# Design review: a nanobody against a Planctomycetia VOC family protein

The target was a protein of the vicinal oxygen chelate (VOC) family from Planctomycetia. Its site combined largely hydrophobic strands with a short helix and neighbouring loops.

Target sequence: MKKFAHYGAVSAEKKEGMFYLDSIKCWATDPSQDPNMIEYLYFEPDSPMIDLPVAKGGHIAYLVDDIDAKCADKKCFWPPMNVVPNIRIAFFTDENGVVTEYCQID

Starting nanobody (VHH): QVQLQESGGGLVQAGGSLRLSCAASGTFLFYATVGWYRQAPGKERELVAGINFNDRTKYADSVKSRFTISRDNAKNTVYLQMNSLKPEDTAVYYCAAKVGIYTRREYWGQGTQVTVSS

The two are predicted to dock like this:
Amino acid sequence: MKKFAHYGAVSAEKKEGMFYLDSIKCWATDPSQDPNMIEYLYFEPDSPMIDLPVAKGGHIAYLVDDIDAKCADKKCFWPPMNVVPNIRIAFFTDENGVVTEYCQID
Amino acid sequence: QVQLQESGGGLVQAGGSLRLSCAASGTFLFYATVGWYRQAPGKERELVAGINFNDRTKYADSVKSRFTISRDNAKNTVYLQMNSLKPEDTAVYYCAAKVGIYTRREYWGQGTQVTVSS
Repeated sequence: MKKFAHYGAVSAEKKEGMFYLDSIKCWATDPSQDPNMIEYLYFEPDSPMIDLPVAKGGHIAYLVDDIDAKCADKKCFWPPMNVVPNIRIAFFTDENGVVTEYCQID
Repeated sequence: QVQLQESGGGLVQAGGSLRLSCAASGTFLFYATVGWYRQAPGKERELVAGINFNDRTKYADSVKSRFTISRDNAKNTVYLQMNSLKPEDTAVYYCAAKVGIYTRREYWGQGTQVTVSS
């Protein structure tokens, strides 16, 4: 299974209503409550992702049911890791240069 | 503000059918995990049917083959089709959803009464 989840956009500053993802030091909005299904992301200057492509431009995200298998043939710049206890995420740049996220909800 | 609104309840003769609706506002159910629960007087609330974010479904044994849960993303609504209704199905039916990819916050509707007469 691979299902569209959201578009991610980098924000220059924190926005009202953002929640904090401590593991990646990033403030995020909930795309399920955005009329265009956009996730806005503000990365703190010391985020482990700050120098990665996901912190510099937009990305497309998908829900997947086997993130380890789906990422096995990818060159992930962020390998499958928990962002919160029951959700793992991974990032790679696809063959067309599109920054892509896989997200597994357990 | 996230809100879930149930509808479609009512009084029905045994053997009849009803379709319950759970319409959401303030969030998309597109990738939510949604469940229908019921509670009869003097009984604990029980899961009747669930549909997860990848559209896999599960059912309580007591309703299997008679009830069907489905999702209509265009209408941001989850349905419970209830066929071959029995007096034992009489309960208040609640819709609950876990929304948000990361937060997985749970929201509940107010419930709709289903009464099955013999």

All structures and binding outcomes here were computed, and none was measured. Numbering runs sequentially along each chain, not by an antibody scheme.

Initially, binder CDR1 lay against target K3, S32 and M37, while F53 in CDR2 rested on target M1, L63 and I105. CDR3 reached target F19, L21, V83 and I87. A script made each candidate from the best design so far, called the parent sequence.

## The rim of the interface

Relative to the parent sequence, R56->K in CDR2 gave a predicted binder of about equal strength. The arginine had only grazed target D65, and the shorter lysine found no lasting partner, so there was probably little to lose. Binder Y107 gained a hydrogen bond to target Q33, but the substitution was not kept.

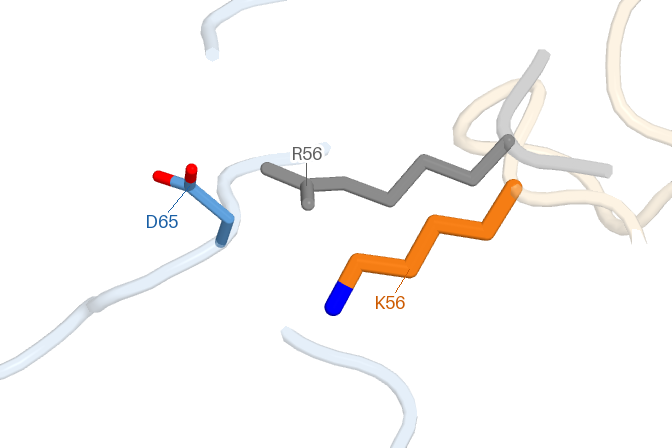
R56->K is shown beside target D65, with the old side chain gray, the new one orange and the target residue blue. Here and below, any dashes link polar atoms that lie close in one sampled model; the text counts only contacts that most of the models share.

With Y107->F applied in CDR3, modelled binding was maintained. The tyrosine had brushed target Q33, whereas phenylalanine made no steady contact. The hydroxyl seemed to matter little, and the parent sequence stood.

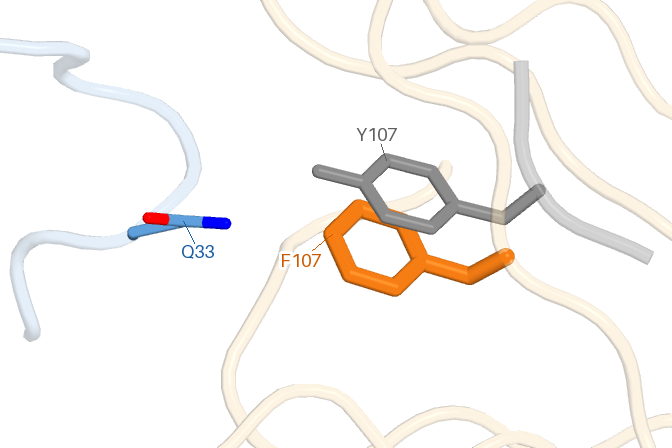
Y107->F is shown with target Q33.

## CDR3 and the target strands

Against the parent sequence, the T103->P variant won on predicted affinity and was carried forward. Proline kept threonine's contact with target F19 and added D30. Binder I101 reached target I105, and binder Y102 exchanged target F19 for I89, although CDR1 lost some contact with target S32. Proline restricts the backbone and may have settled CDR3 into a shape that suited the strands.

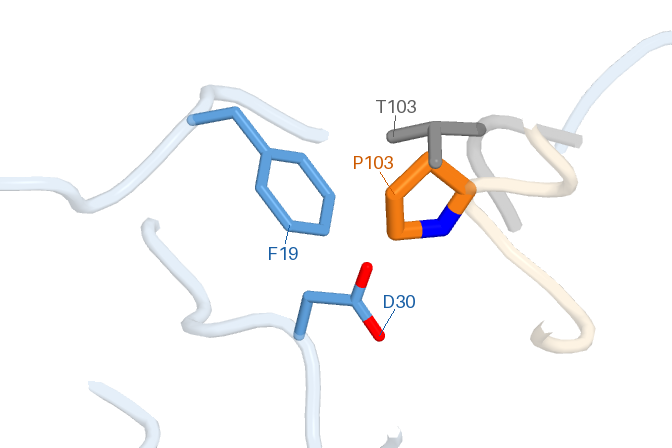
T103->P is shown with target F19 and D30.

For I101->L, binding was expected to hold, and isoleucine was retained. It had packed against target L63, I87 and I105, while leucine met C103 and I105. CDR1 recovered contacts with target S32 as binder P103 left target D30. Either aliphatic shape apparently suited this nonpolar patch.

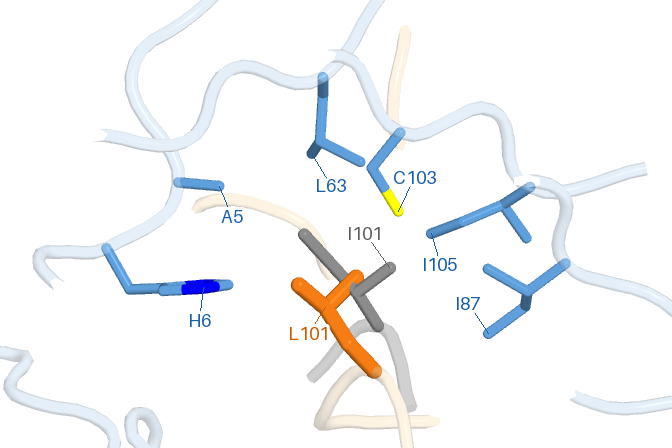
I101->L is shown with target residues including L63, I87, C103 and I105.

Y102->F made the nanobody a poorer predicted binder than the parent sequence and was dropped. The tyrosine had lain among target L21, V83, I87 and I89 and hydrogen-bonded to target E101. The candidate could not be placed reliably, but since only a hydroxyl was removed, a polar group on this ring probably helped.

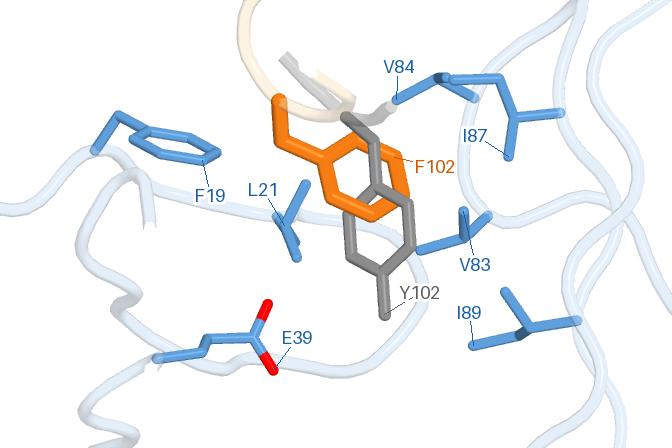
Y102->F is shown with target residues including L21, E39, V83, I87 and I89.

## CDR1 and CDR2, from the helix to the target's N-terminus

With Y31->F in CDR1 and F53->M in CDR2, predicted binding was reduced, and neither was kept. Binder Y31 had touched target M37, while F53 had covered target M1 and L63 and hydrogen-bonded through its backbone to target K3. No dependable complex emerged, and the loss of a hydroxyl could not be separated from the loss of a ring.

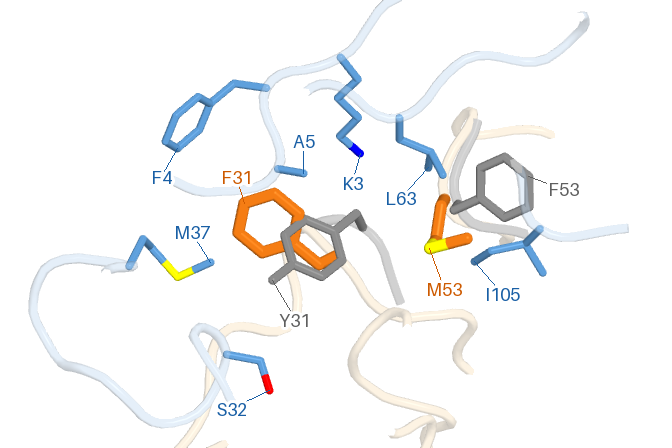
Y31->F and F53->M are shown with target residues including K3, S32, M37 and L63.

The T27->H variant lost heavily to the parent sequence on computed affinity. This CDR1 threonine had hydrogen-bonded to the backbone of target S32 in the helix. A bulkier imidazole may have been unable to reproduce that close approach, though its placement was too uncertain to tell.

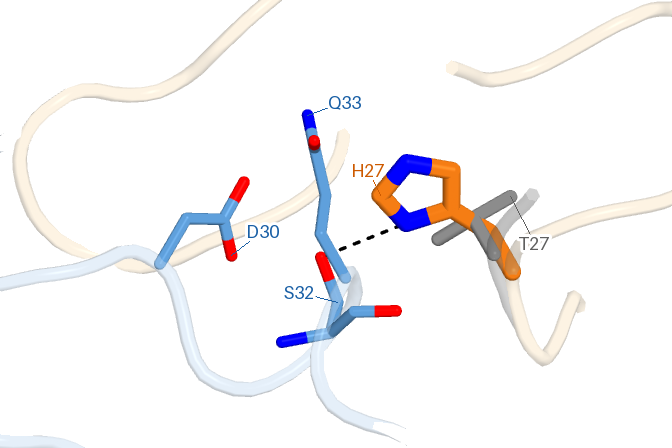
T27->H is shown with target D30, S32 and Q33.

For F30->L in CDR1, binding was expected to fall, so phenylalanine stayed. It had leaned on target K3 and formed a backbone hydrogen bond with it. Leucine preserved the hydrophobic character, and without a trustworthy structure the contacts could not explain the decline.

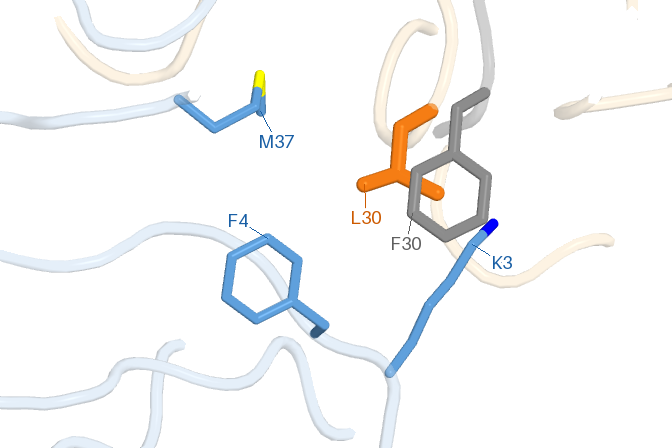
F30->L is shown with target K3, F4 and M37.

Relative to the parent sequence, Y31->D gave a roughly equivalent predicted binder and was not adopted. Tyrosine's contact with target M37 gave way to one between aspartate and target L63, and binder F30 stopped packing against target K3. That a small, charged residue was tolerated suggested the ring was dispensable in this setting.

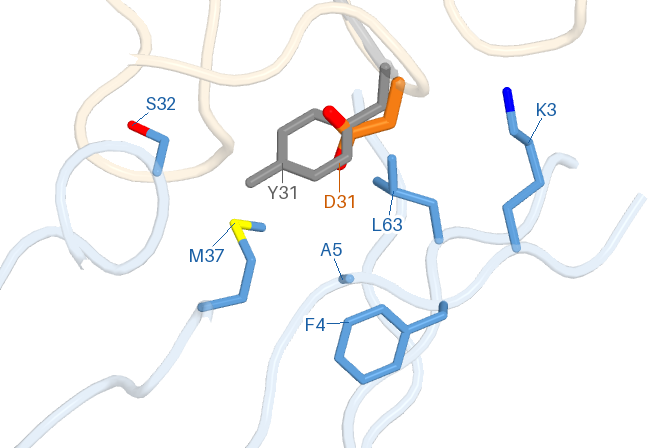
Y31->D is shown with target residues including K3, M37 and L63.

## Hydrophobic contacts across the CDRs

With I101->T and Y102->K applied in CDR3, predicted binding was sharply reduced, and the pair was discarded. Binder I101 had contacted target L63, I87 and I105, and Y102 had covered the patch around target V83 while bonding to target E101. No credible arrangement was found. Lysine could in principle pair with glutamate, but the loss of nonpolar surface probably outweighed any such benefit.

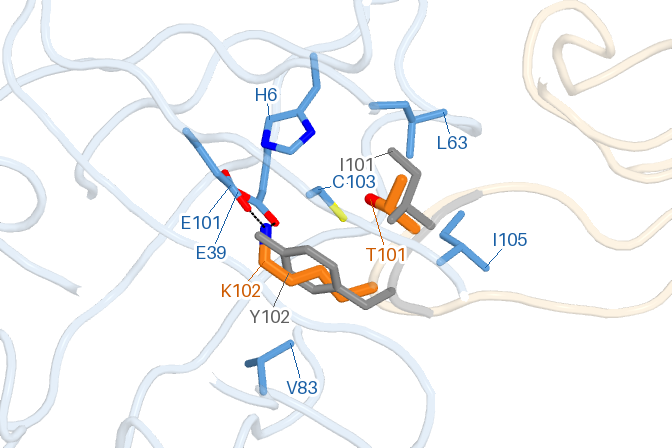
I101->T and Y102->K are shown with target residues including L63, V83, E101 and I105.

Against the parent sequence, the F53->G variant lost on predicted affinity. Glycine removed the ring that had rested on target M1 and L63, and the binding geometry became uncertain. The backbone bond to target K3 remained chemically possible, so lost packing or a looser CDR2 was the likelier cause.

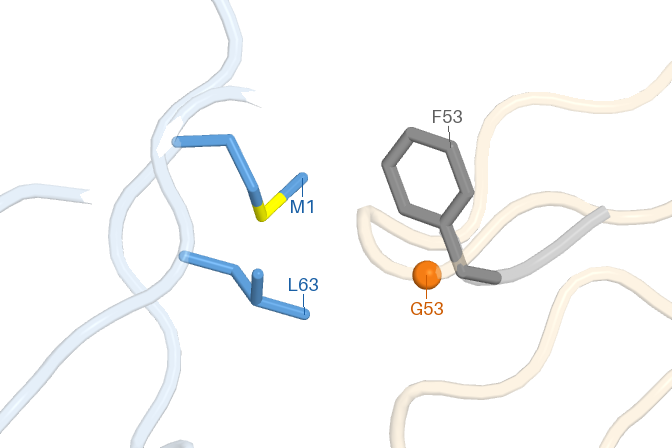
F53->G is shown with target M1 and L63.

For F28->I with Y31->F, binding was expected to fall steeply, and the parent sequence stood. Both original CDR1 rings had touched target M37, whose flexible, sulfur-containing side chain suits aromatic neighbours. That packing may have been disturbed, but no reliable structure resulted and neither substitution could be blamed alone.

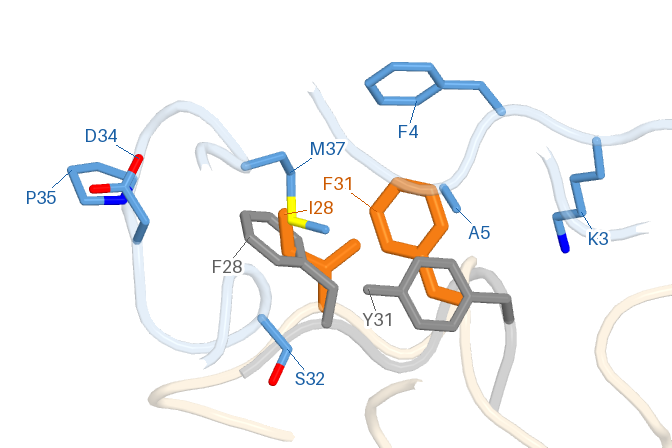
F28->I and Y31->F are shown with target residues including S32, P35 and M37.

F53->W made the nanobody a better predicted binder, and this candidate became the parent sequence. Tryptophan preserved the contacts with target M1 and L63 and the backbone bond to K3, while adding packing against target K3, V64 and D65. Binder I101 also reached target C103. The broader indole appeared to cover surface that phenylalanine had left open.

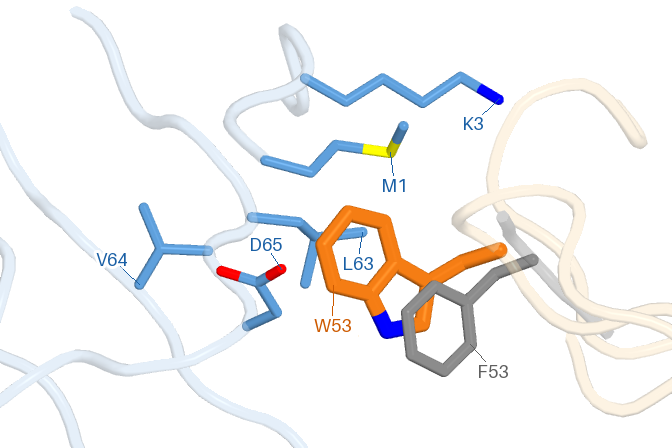
F53->W is shown with target M1, K3, L63, V64 and D65.

With F30->S and I101->T applied, modelled binding was greatly reduced from that of the new parent sequence. Serine kept the backbone bond to target K3 but gave up packing against K3, F4 and M37. Threonine held target C103 and I105 but lost L63 and I87, and binder Y31 also left target L63. Smaller, polar side chains probably stripped too much packing from the two loops, despite new contacts from binder R56 to target D65 and binder Y102 to target V84.

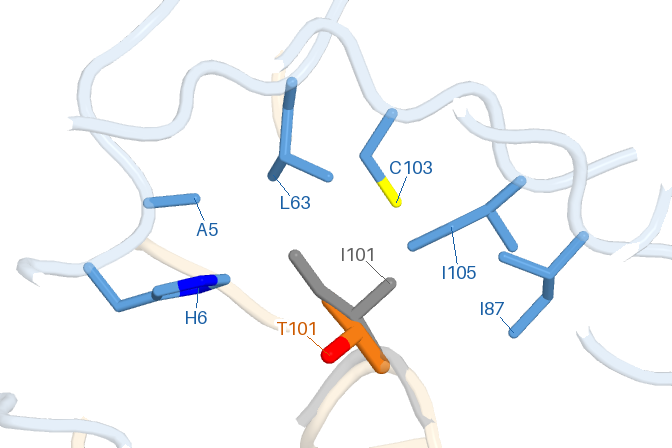
I101->T is shown with target residues including L63, I87, C103 and I105.

The variant combining F30->I and W53->I lost by a wide margin on predicted affinity and was set aside. Binder I30 retained only packing against target K3. I53 kept its backbone bond and touched target L63 and I105, but no longer covered M1, K3, V64 or D65. Binder I101 lost most of its packing too. Compact, branched side chains may have covered too little of the site, though their separate effects were unresolved.

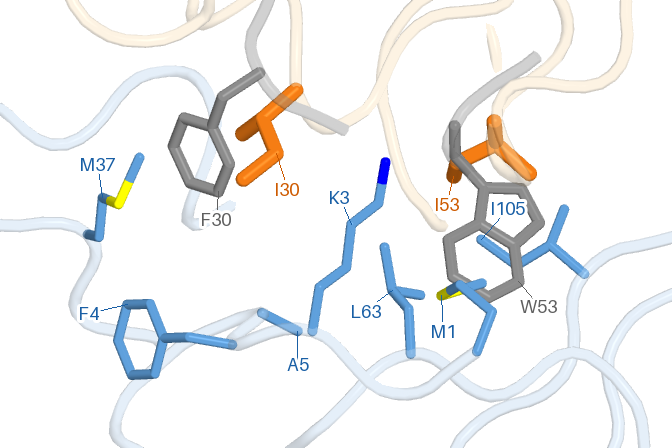
F30->I and W53->I are shown with target residues including M1, K3, M37, L63 and I105.

For F28->S, binding was expected to fall, and phenylalanine was retained. Its ring had rested on target P35 and M37, whereas serine lay against target S32 with a backbone-to-backbone hydrogen bond. Binder T27 and Y31 gained hydrogen bonds and R56 formed a salt bridge with target D65, while CDR3 lost packing. The added polar contacts apparently did not repay the lost nonpolar ones.

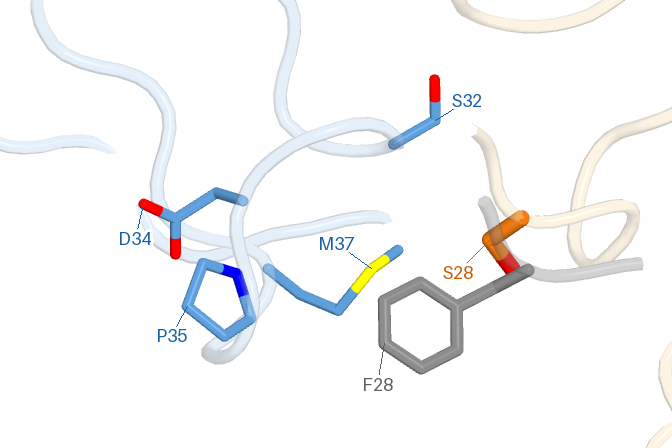
F28->S is shown with target S32, D34, P35 and M37.

## CDR1 and CDR3 around the helix and strands

Relative to the parent sequence, F30->V with Y102->W made a far better predicted binder, and both were carried forward. Valine touched target A5 and M37, giving up phenylalanine's contacts with K3 and F4. Tryptophan kept target L21, V83 and I87, exchanged I89 for F19 and A28, and hydrogen-bonded to target E39 instead of E101. Binder T27 and F28 rearranged their bonding to target S32, and Y31 gained a hydrogen bond to target H6, while binder I101 left target L63 and C103.

An indole offers both a wide nonpolar face and a hydrogen-bond donor, which plausibly suited a hydrophobic patch bordered by glutamates. Valine may also have let CDR1 reseat. Neither was tried alone, so the gain belonged to the pair.

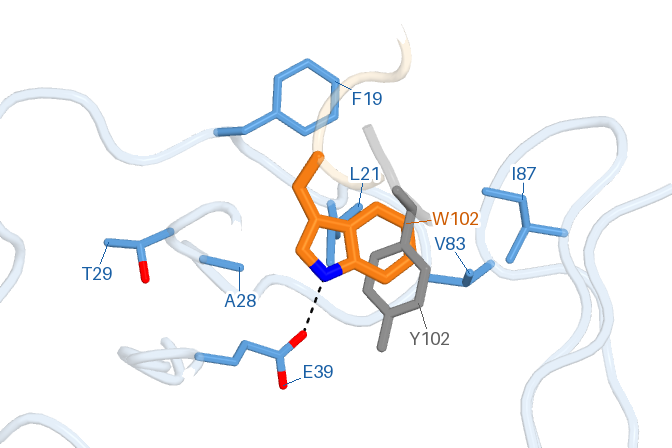
Y102->W is shown with target residues including F19, L21, A28, E39, V83 and I87.

With V99->G and I101->L applied in CDR3, predicted binding was maintained, and the parent sequence stayed. Binder position 99 had no persistent target contact before or after. Leucine kept isoleucine's backbone bond to target D30 and its packing against P31 but lost I87. Binder R104 picked up target I87, and Y31 replaced V30 against target A5, so neighbours may have compensated.

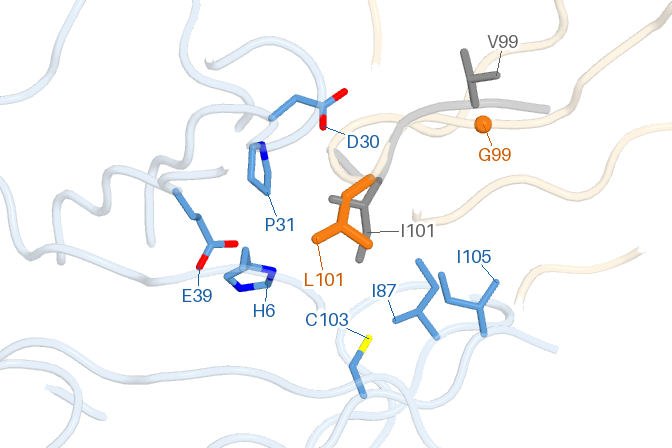
V99->G and I101->L are shown with target residues including D30, P31 and I87.

## The whole interface

The best design carried F30->V, F53->W, Y102->W and T103->P. It was predicted to bind far better than the starting nanobody, with a confidently modelled interface.

Final sequence: QVQLQESGGGLVQAGGSLRLSCAASGTFLVYATVGWYRQAPGKERELVAGINWNDRTKYADSVKSRFTISRDNAKNTVYLQMNSLKPEDTAVYYCAAKVGIWPRREYWGQGTQVTVSS

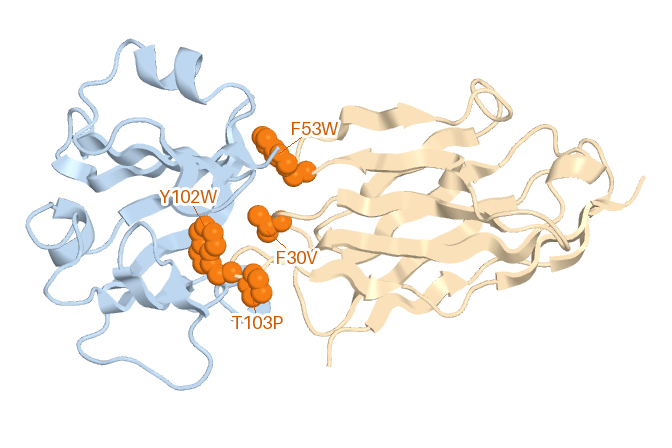
The whole complex is shown with the target pale blue, the binder pale orange and the side chains that differ from the start as orange spheres.

The predictions favored large aromatic side chains on two target patches. At binder position 53, tryptophan spanned target M1, K3 and L63 through D65. At binder position 102, a ring bearing a hydrogen-bond donor suited target L21, V83, I87 and the nearby glutamates, with the best result coming from W102 paired with V30. In support, the binder did best with a small hydrogen-bonding threonine at 27 beside target S32, phenylalanine at 28 against target P35 and M37, isoleucine or leucine at 101, and proline at 103.

The substitutions tried at binder positions 56, 99 and 107 made little predicted difference, as did aspartate at 31. Position 30 was less clear, since leucine alone did worse than phenylalanine and valine was seen only alongside W102. The predictions argued against histidine at 27, against removing the rings at 28 or 53 or the donor at 102, and against combinations that traded hydrophobic packing in CDR1 and CDR3 for polar side chains.